The target is a polymerase nucleotidyl transferase domain-containing protein, or possibly one domain of it: MEQVVRDKKWWQLISVARLFQYLPFIDLVFGSGSLVLGRVRQESDLDVLTVARSGRLYIARFFCLLTFGLLGKRTHMDRLNEGLCFNHILTKEVFRLPEPHYEYDHLLYNNLVPIYGSEVLINEFYQVNNDWLGEVRRFEDDLRYYNEVHFLKRGVEALLSGKLGDWLEGVLMKIQLRKIKRSIVRYSNEDSIVCCNEKEVKLWFNPNSKNG

The starting design is a minibinder of 72 residues: NEAAREFVEAFGLTREELEELEELINNDEAFYRAFRLFFGDGDDEVDEEDKEEFREALQEIVEKLMEAVEEQ

The site is a helical, largely hydrophobic surface of the target that includes Phe62, Leu66 and a stretch from Phe151 to Ile175, bordered by the basic Lys174, Arg178, Lys179 and Arg182. The binder covers the nonpolar part with its first, third and fourth helices, while acidic residues in the fourth helix and the loop before it face the basic edge. All structures and effects described here come from computation, and none has been measured by experiment.

Carrying R33E, F38L, E56A and I61M, the binder is probably much weaker than the starting design. Its Arg33 has no stable partner, but Phe38 lies against the target's Phe62 and Leu66, Glu56 against Trp167, and Ile61 against Leu164. The mutant cannot be placed reliably on the target, so no single mutation can be blamed.

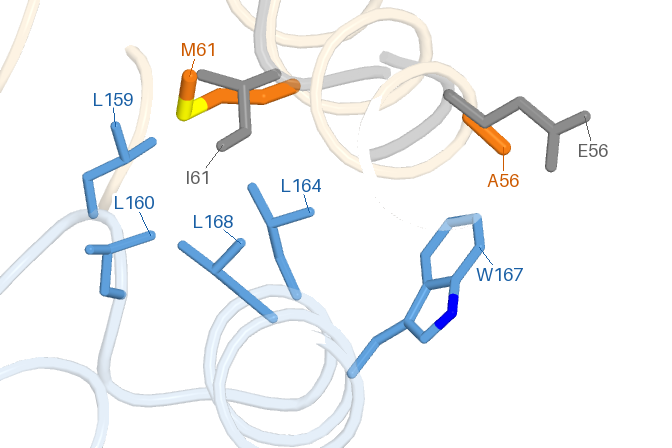
I61M and E56A near the target's Leu164 and Trp167, with old side chains in gray, new ones in orange and target residues in blue. Only one of the repeated predictions is pictured each time, with dashes for its possible hydrogen bonds; the text counts only contacts that most of the models share.

When L37D is modeled, the complex is strongly destabilized. The binder's Leu37 only grazes the target's Leu70 and Lys73, and aspartate holds neither. The backbone hydrogen bond from the binder's Phe39 to the target's Lys179 also disappears, although new contacts form with Gly155 and Ile175. A charge beside this nonpolar patch may unsettle the third helix.

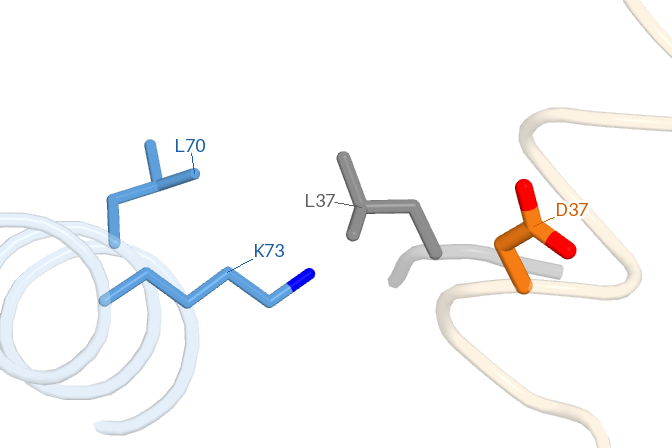
L37D beside the target's Leu70 and Lys73.

For D41E, D50E, E53R and K64L together, the predicted verdict is strongly unfavorable. The binder's Asp41, Asp50 and Glu53 form salt bridges with the target's Arg182, Arg178 and Lys174, respectively, while Lys64 skims Leu164. Arginine at 53 could be repelled by the basic edge, but no dependable complex emerges to confirm it.

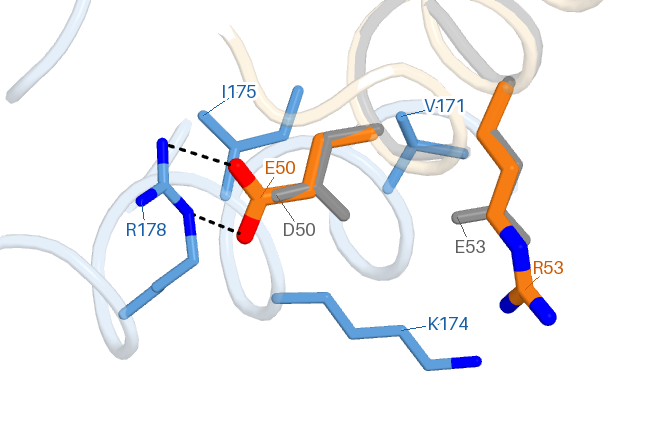
D50E and E53R with the target's Val171, Lys174, Ile175 and Arg178.

D47N is predicted to be favorable for binding, and the mutant becomes the running best. The binder's loop residue Asp47 forms a salt bridge with the target's Arg178, which asparagine merely brushes. Losing an ion pair does not itself explain a gain; possibly one less charge eases repulsion within this very acidic loop.

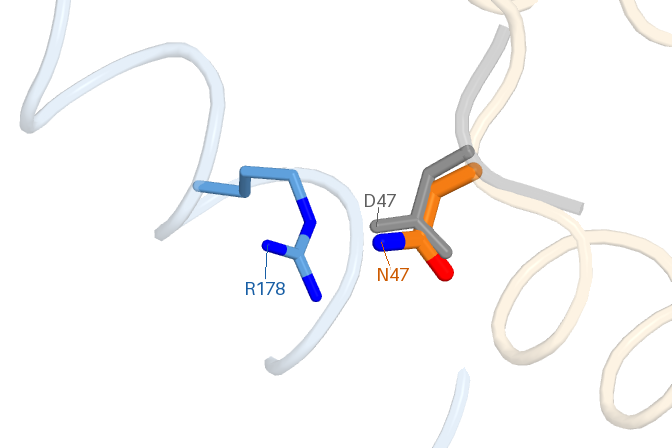
D47N beside the target's Arg178.

With E53S added, the binder is probably stronger than the running best, and the mutation is kept. Serine in the fourth helix retains the glutamate's contact with the target's Val171 but gives up its salt bridge to Lys174. A small, neutral side chain may sit more comfortably beside the valine than a carboxylate, which is costly to strip of water.

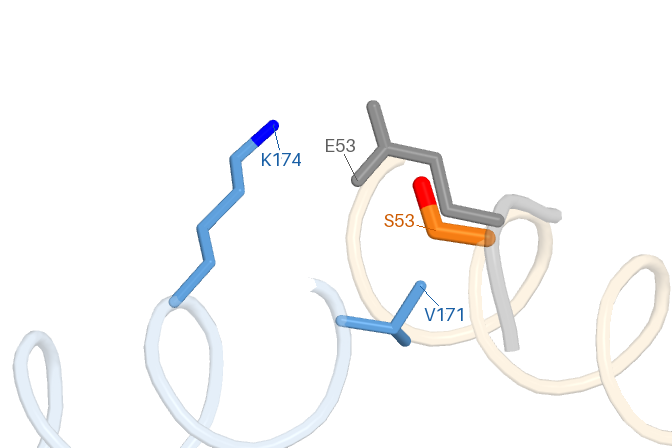
E53S with the target's Val171 and Lys174.

Modeling D44G destabilizes the complex. In the running best, the binder's Asp44 pairs with the target's Arg182, whereas glycine makes no lasting contact. The binder's Phe38 also leaves the target's Phe62, though Gly40 gains a backbone hydrogen bond to Lys179. The lost ion pair and a more flexible loop could both contribute.

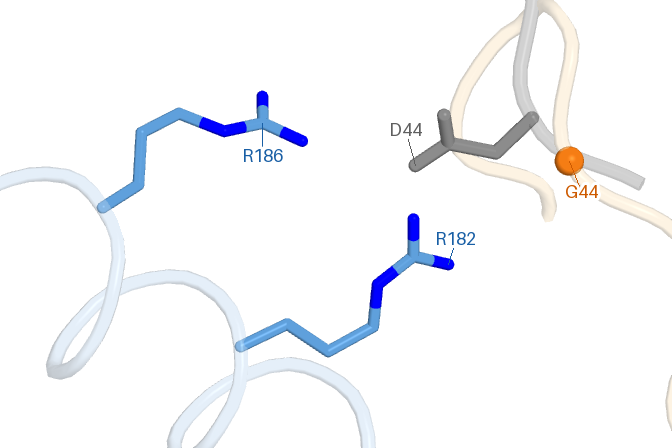
D44G near the target's Arg182 and Arg186.

The computed verdict on A3T, A4Y, D50Q and E56L is strongly unfavorable. The binder's Ala3 and Ala4 sit by the target's Ala158 and Leu159, Asp50 touches Ile175 and pairs with Arg178, and Glu56 meets Trp167. Added bulk on the first helix or the lost charge at 50 might be responsible, but the mutant's position is too uncertain to tell.

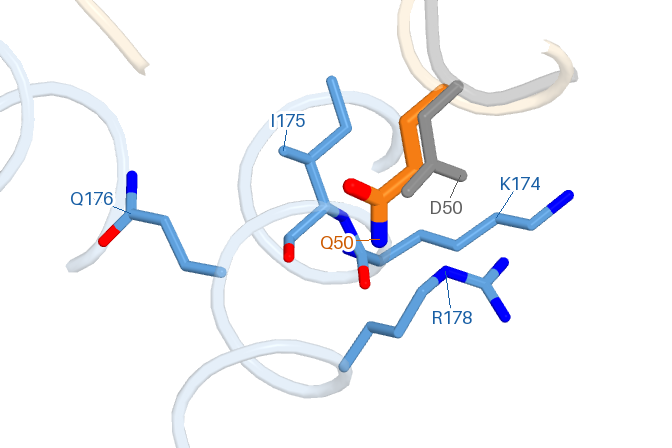
D50Q laid onto the earlier design's pose, with the target's Lys174, Ile175 and Arg178.

The combination F38Y, F39K, F54G and E56K is expected to be highly unfavorable for binding. The three binder phenylalanines together cover the target's Phe62, Leu66, Leu168, Val171, Leu172 and Ile175, and Glu56 adjoins Trp167. No credible binding mode remains, plausibly because the hydrophobic center loses two rings and acquires a charge.

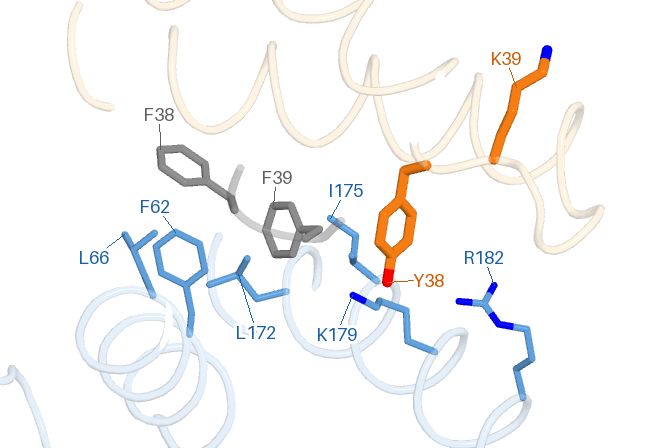
F38Y and F39K laid onto the earlier design's pose, near the target's Phe62, Leu66, Leu172, Ile175 and Lys179.

Carrying N47I, the binder is probably no different from the running best, so asparagine stays. In this comparison both side chains rest against the target's Arg178. That an amide and a branched hydrocarbon serve equally suggests this loop position needs no specific polar interaction.

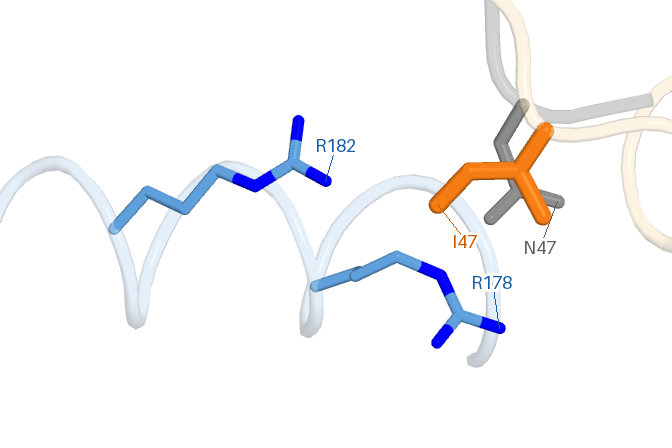
N47I near the target's Arg178 and Arg182.

When E22R, N47P, A57V and K64R are modeled together, the complex is stabilized, and all four are carried forward. Valine at 57 fits against the target's Trp167 and Leu168, which alanine scarcely reaches. Pro47 keeps the contact with Arg178, position 22 stays clear of the target, and position 64 still only skims Leu164. Nearby, the binder's Val46 takes over Ile175 from Asp50, which replaces Glu49 as the partner of Lys174. Better filling at 57 and a stiffer loop are plausible causes, though neither is isolated.

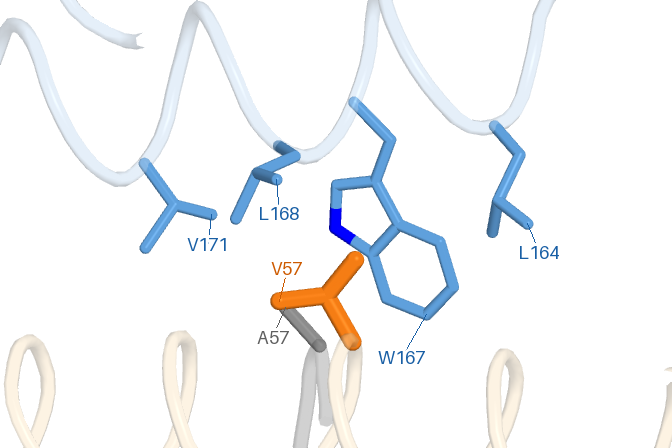
A57V with the target's Leu164, Trp167, Leu168 and Val171.

For E56A, the predicted verdict is neutral, and the mutation is not kept. Alanine touches the target's Trp167 just as glutamate does, suggesting that the part of the side chain nearest the backbone suffices and the carboxylate adds little.

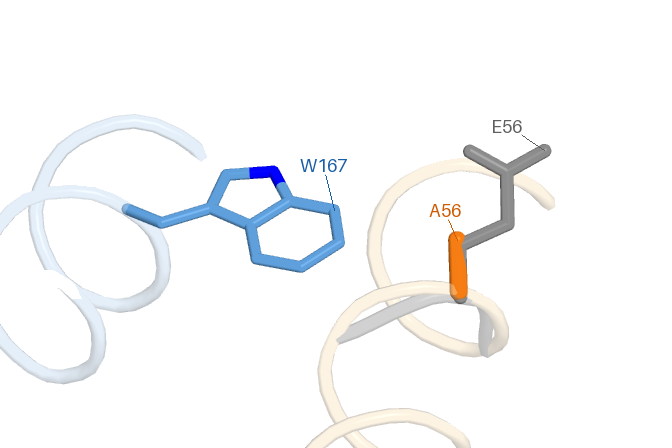
E56A beside the target's Trp167.

The set F7W, E45M, E56T and I61L is predicted to be very unfavorable for binding. The binder's Phe7 lies on the target's Val156 and Leu159, Glu45 pairs with Arg182, Glu56 meets Trp167, and Ile61 meets Leu164. Tryptophan may be too large for the space at 7, but with no trustworthy complex this remains conjecture.

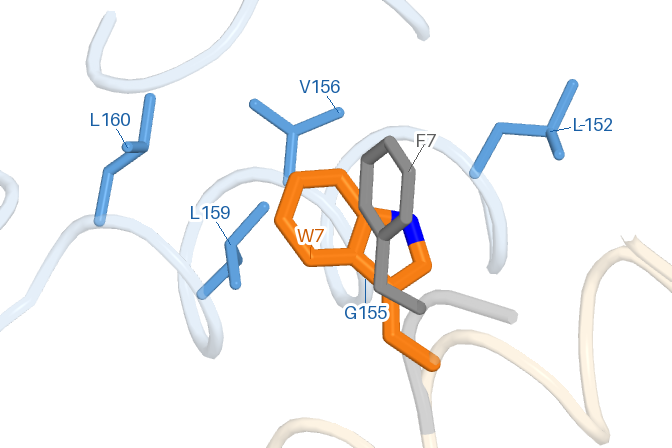
F7W laid onto the earlier design's pose, with the target's Leu152, Val156 and Leu159.

With F38L, the binder probably binds about as well as the running best, which keeps its phenylalanine. Leucine reaches the same target residues, Phe62 and Leu66, although the binder's Phe54 slips away from Ile175. This patch appears to accept nonpolar bulk without requiring an aromatic ring.

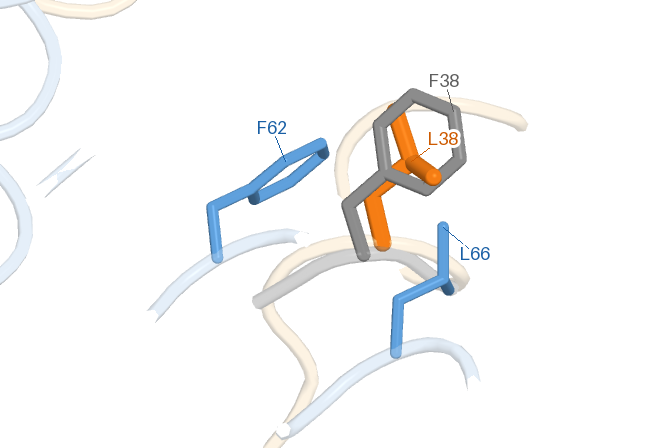
F38L against the target's Phe62 and Leu66.

Modeling E2A, E9R, E45P and I61M leaves the complex essentially unaffected, and none is retained. Binder positions 2 and 9 do not engage the target. Proline at 45 forfeits the salt bridge to the target's Arg182 and only brushes Arg178, with which the binder's Asp44 now pairs. Met61 reaches Leu159 as well as Leu164, the binder's Arg64 settles onto Leu164, and Phe54 loses Ile175. Gains and losses may cancel. Since F38L, E56A and I61M have each now been tolerated, albeit in later backgrounds, R33E or the combination itself may explain the first mutant's result.

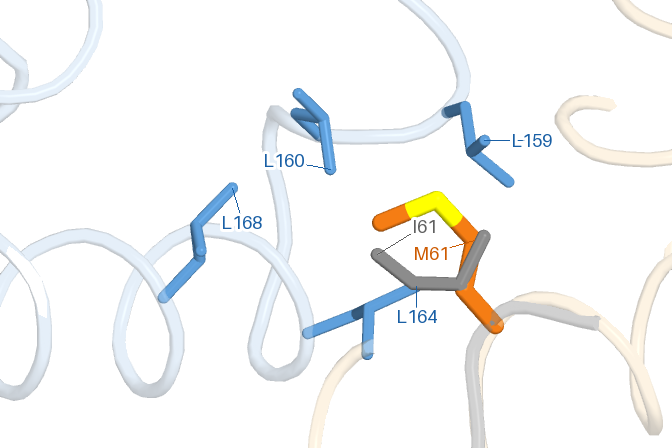
I61M with the target's Leu159, Leu160, Leu164 and Leu168.

The computed verdict on E48Q is neutral, and the running best stands. Neither glutamate nor glutamine at this fourth-helix position holds a contact with the target, so the charge probably matters little.

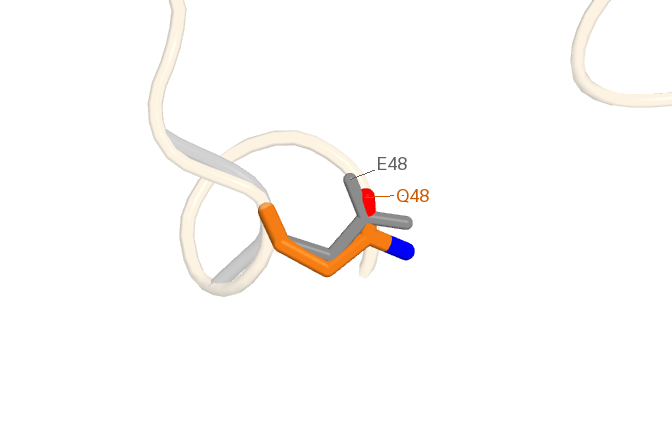
E48Q, with no target residue close enough to be drawn.

Together, F39Y, D43W, F54Y and L65F are expected to be highly unfavorable for binding. The binder's Phe39 and Phe54 share the target's Leu172 and Ile175, Leu65 meets Leu159, and Asp43 lies loosely by Lys179, Arg182 and Arg186. Every replacement is larger, and the tyrosines would bring hydroxyls into nonpolar surroundings, which may be why no reliable complex is found.

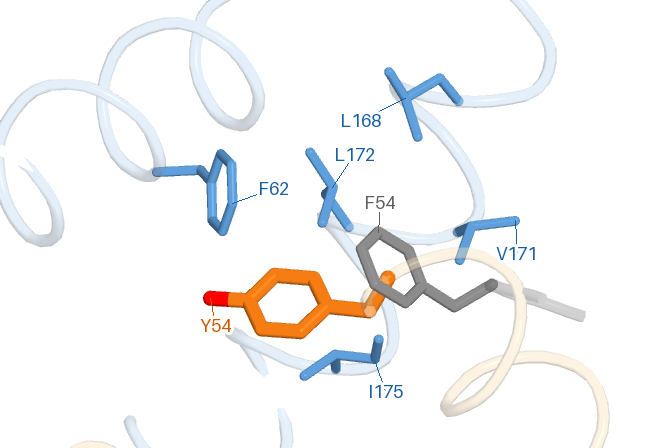
F54Y among the target's Phe62, Leu168, Val171, Leu172 and Ile175.

Carrying A10I, E49Q, F54W and L65Y, the binder is probably far weaker than the running best, and its placement is uncertain. Its Ala10 faces the target's Phe151, Glu49 grazes Lys174, Leu65 meets Leu159, and Phe54 nestles among Leu168, Val171, Leu172 and Ile175. Three hydrophobic contacts are enlarged at once, so crowding is a reasonable inference.

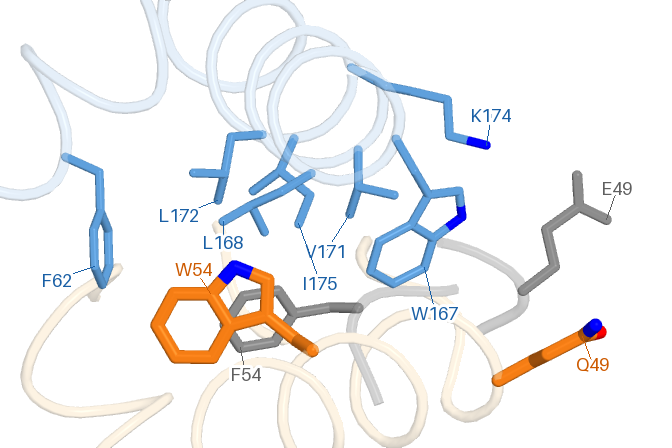
F54W and E49Q near the target's Leu168, Val171, Leu172, Lys174 and Ile175.

When A3N, F38I, V57L and R64H are modeled, the complex is severely destabilized and no arrangement is convincing. The binder's Ala3 adjoins the target's Ala158, Phe38 covers Phe62 and Leu66, Val57 fits against Trp167 and Leu168, and Arg64 skims Leu164. Even conservative swaps at 38 and 57 change shape and might fit poorly, but their effects cannot be separated from the others.

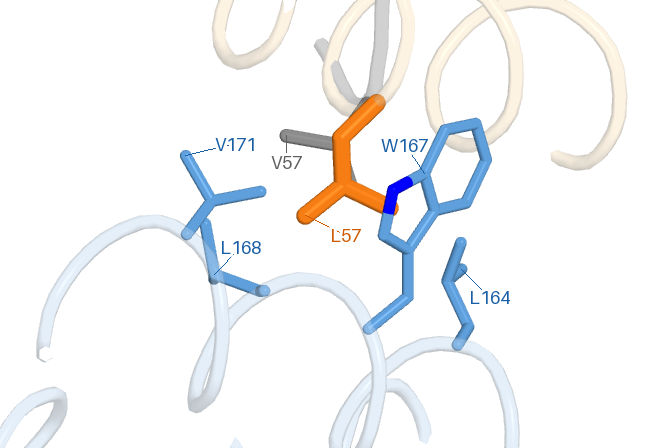
V57L laid onto the earlier design's pose, with the target's Leu164, Trp167, Leu168 and Val171.

The best design overall differs from the start by E22R, D47P, E53S, A57V and K64R, and is predicted to bind far better, with a confidently modeled interface: NEAAREFVEAFGLTREELEELRELINNDEAFYRAFRLFFGDGDDEVPEEDKESFREVLQEIVERLMEAVEEQ

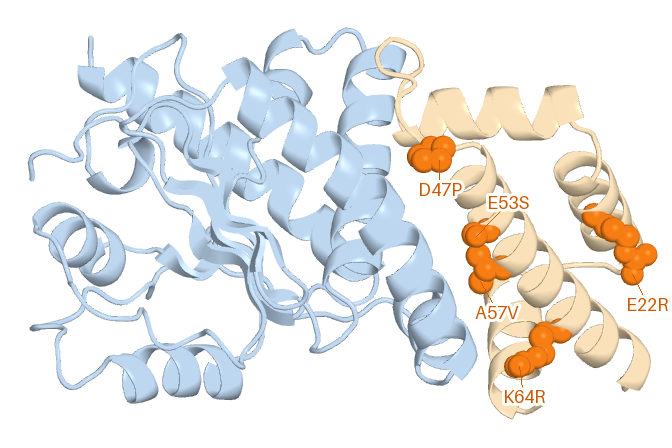
The final complex, with the target in pale blue, the binder in pale orange and side chains that differ from the start as orange spheres.

The predictions favor a closely fitted hydrophobic center, with binder Phe39 and Phe54 over the target's Leu172 and Ile175, supported by Phe35 and Val46. Around it they favor leucine at 37 by Leu70, phenylalanine or leucine at 38 on Phe62 and Leu66, and, less certainly, valine at 57 against Trp167 and Leu168. The binder's Ala3, Phe7, Ala10, Phe11, Ile61 and Leu65 cover the target's surface from Phe151 to Leu164, although several of these were changed only in groups and Phe11 not at all.

At the basic edge, the predictions favor selective use of charge. The binder's Glu45 and Asp50 pair with the target's Arg182 and Lys174, and aspartate is preferred to glycine at 44, yet positions 47 and 53 fare better with an uncharged residue and a small serine, respectively. Positions 48 and 56 tolerate losing their charge. The changes to avoid are aspartate at 37, glycine at 44, and several simultaneous substitutions that enlarge, hollow out or add polarity to the hydrophobic contacts.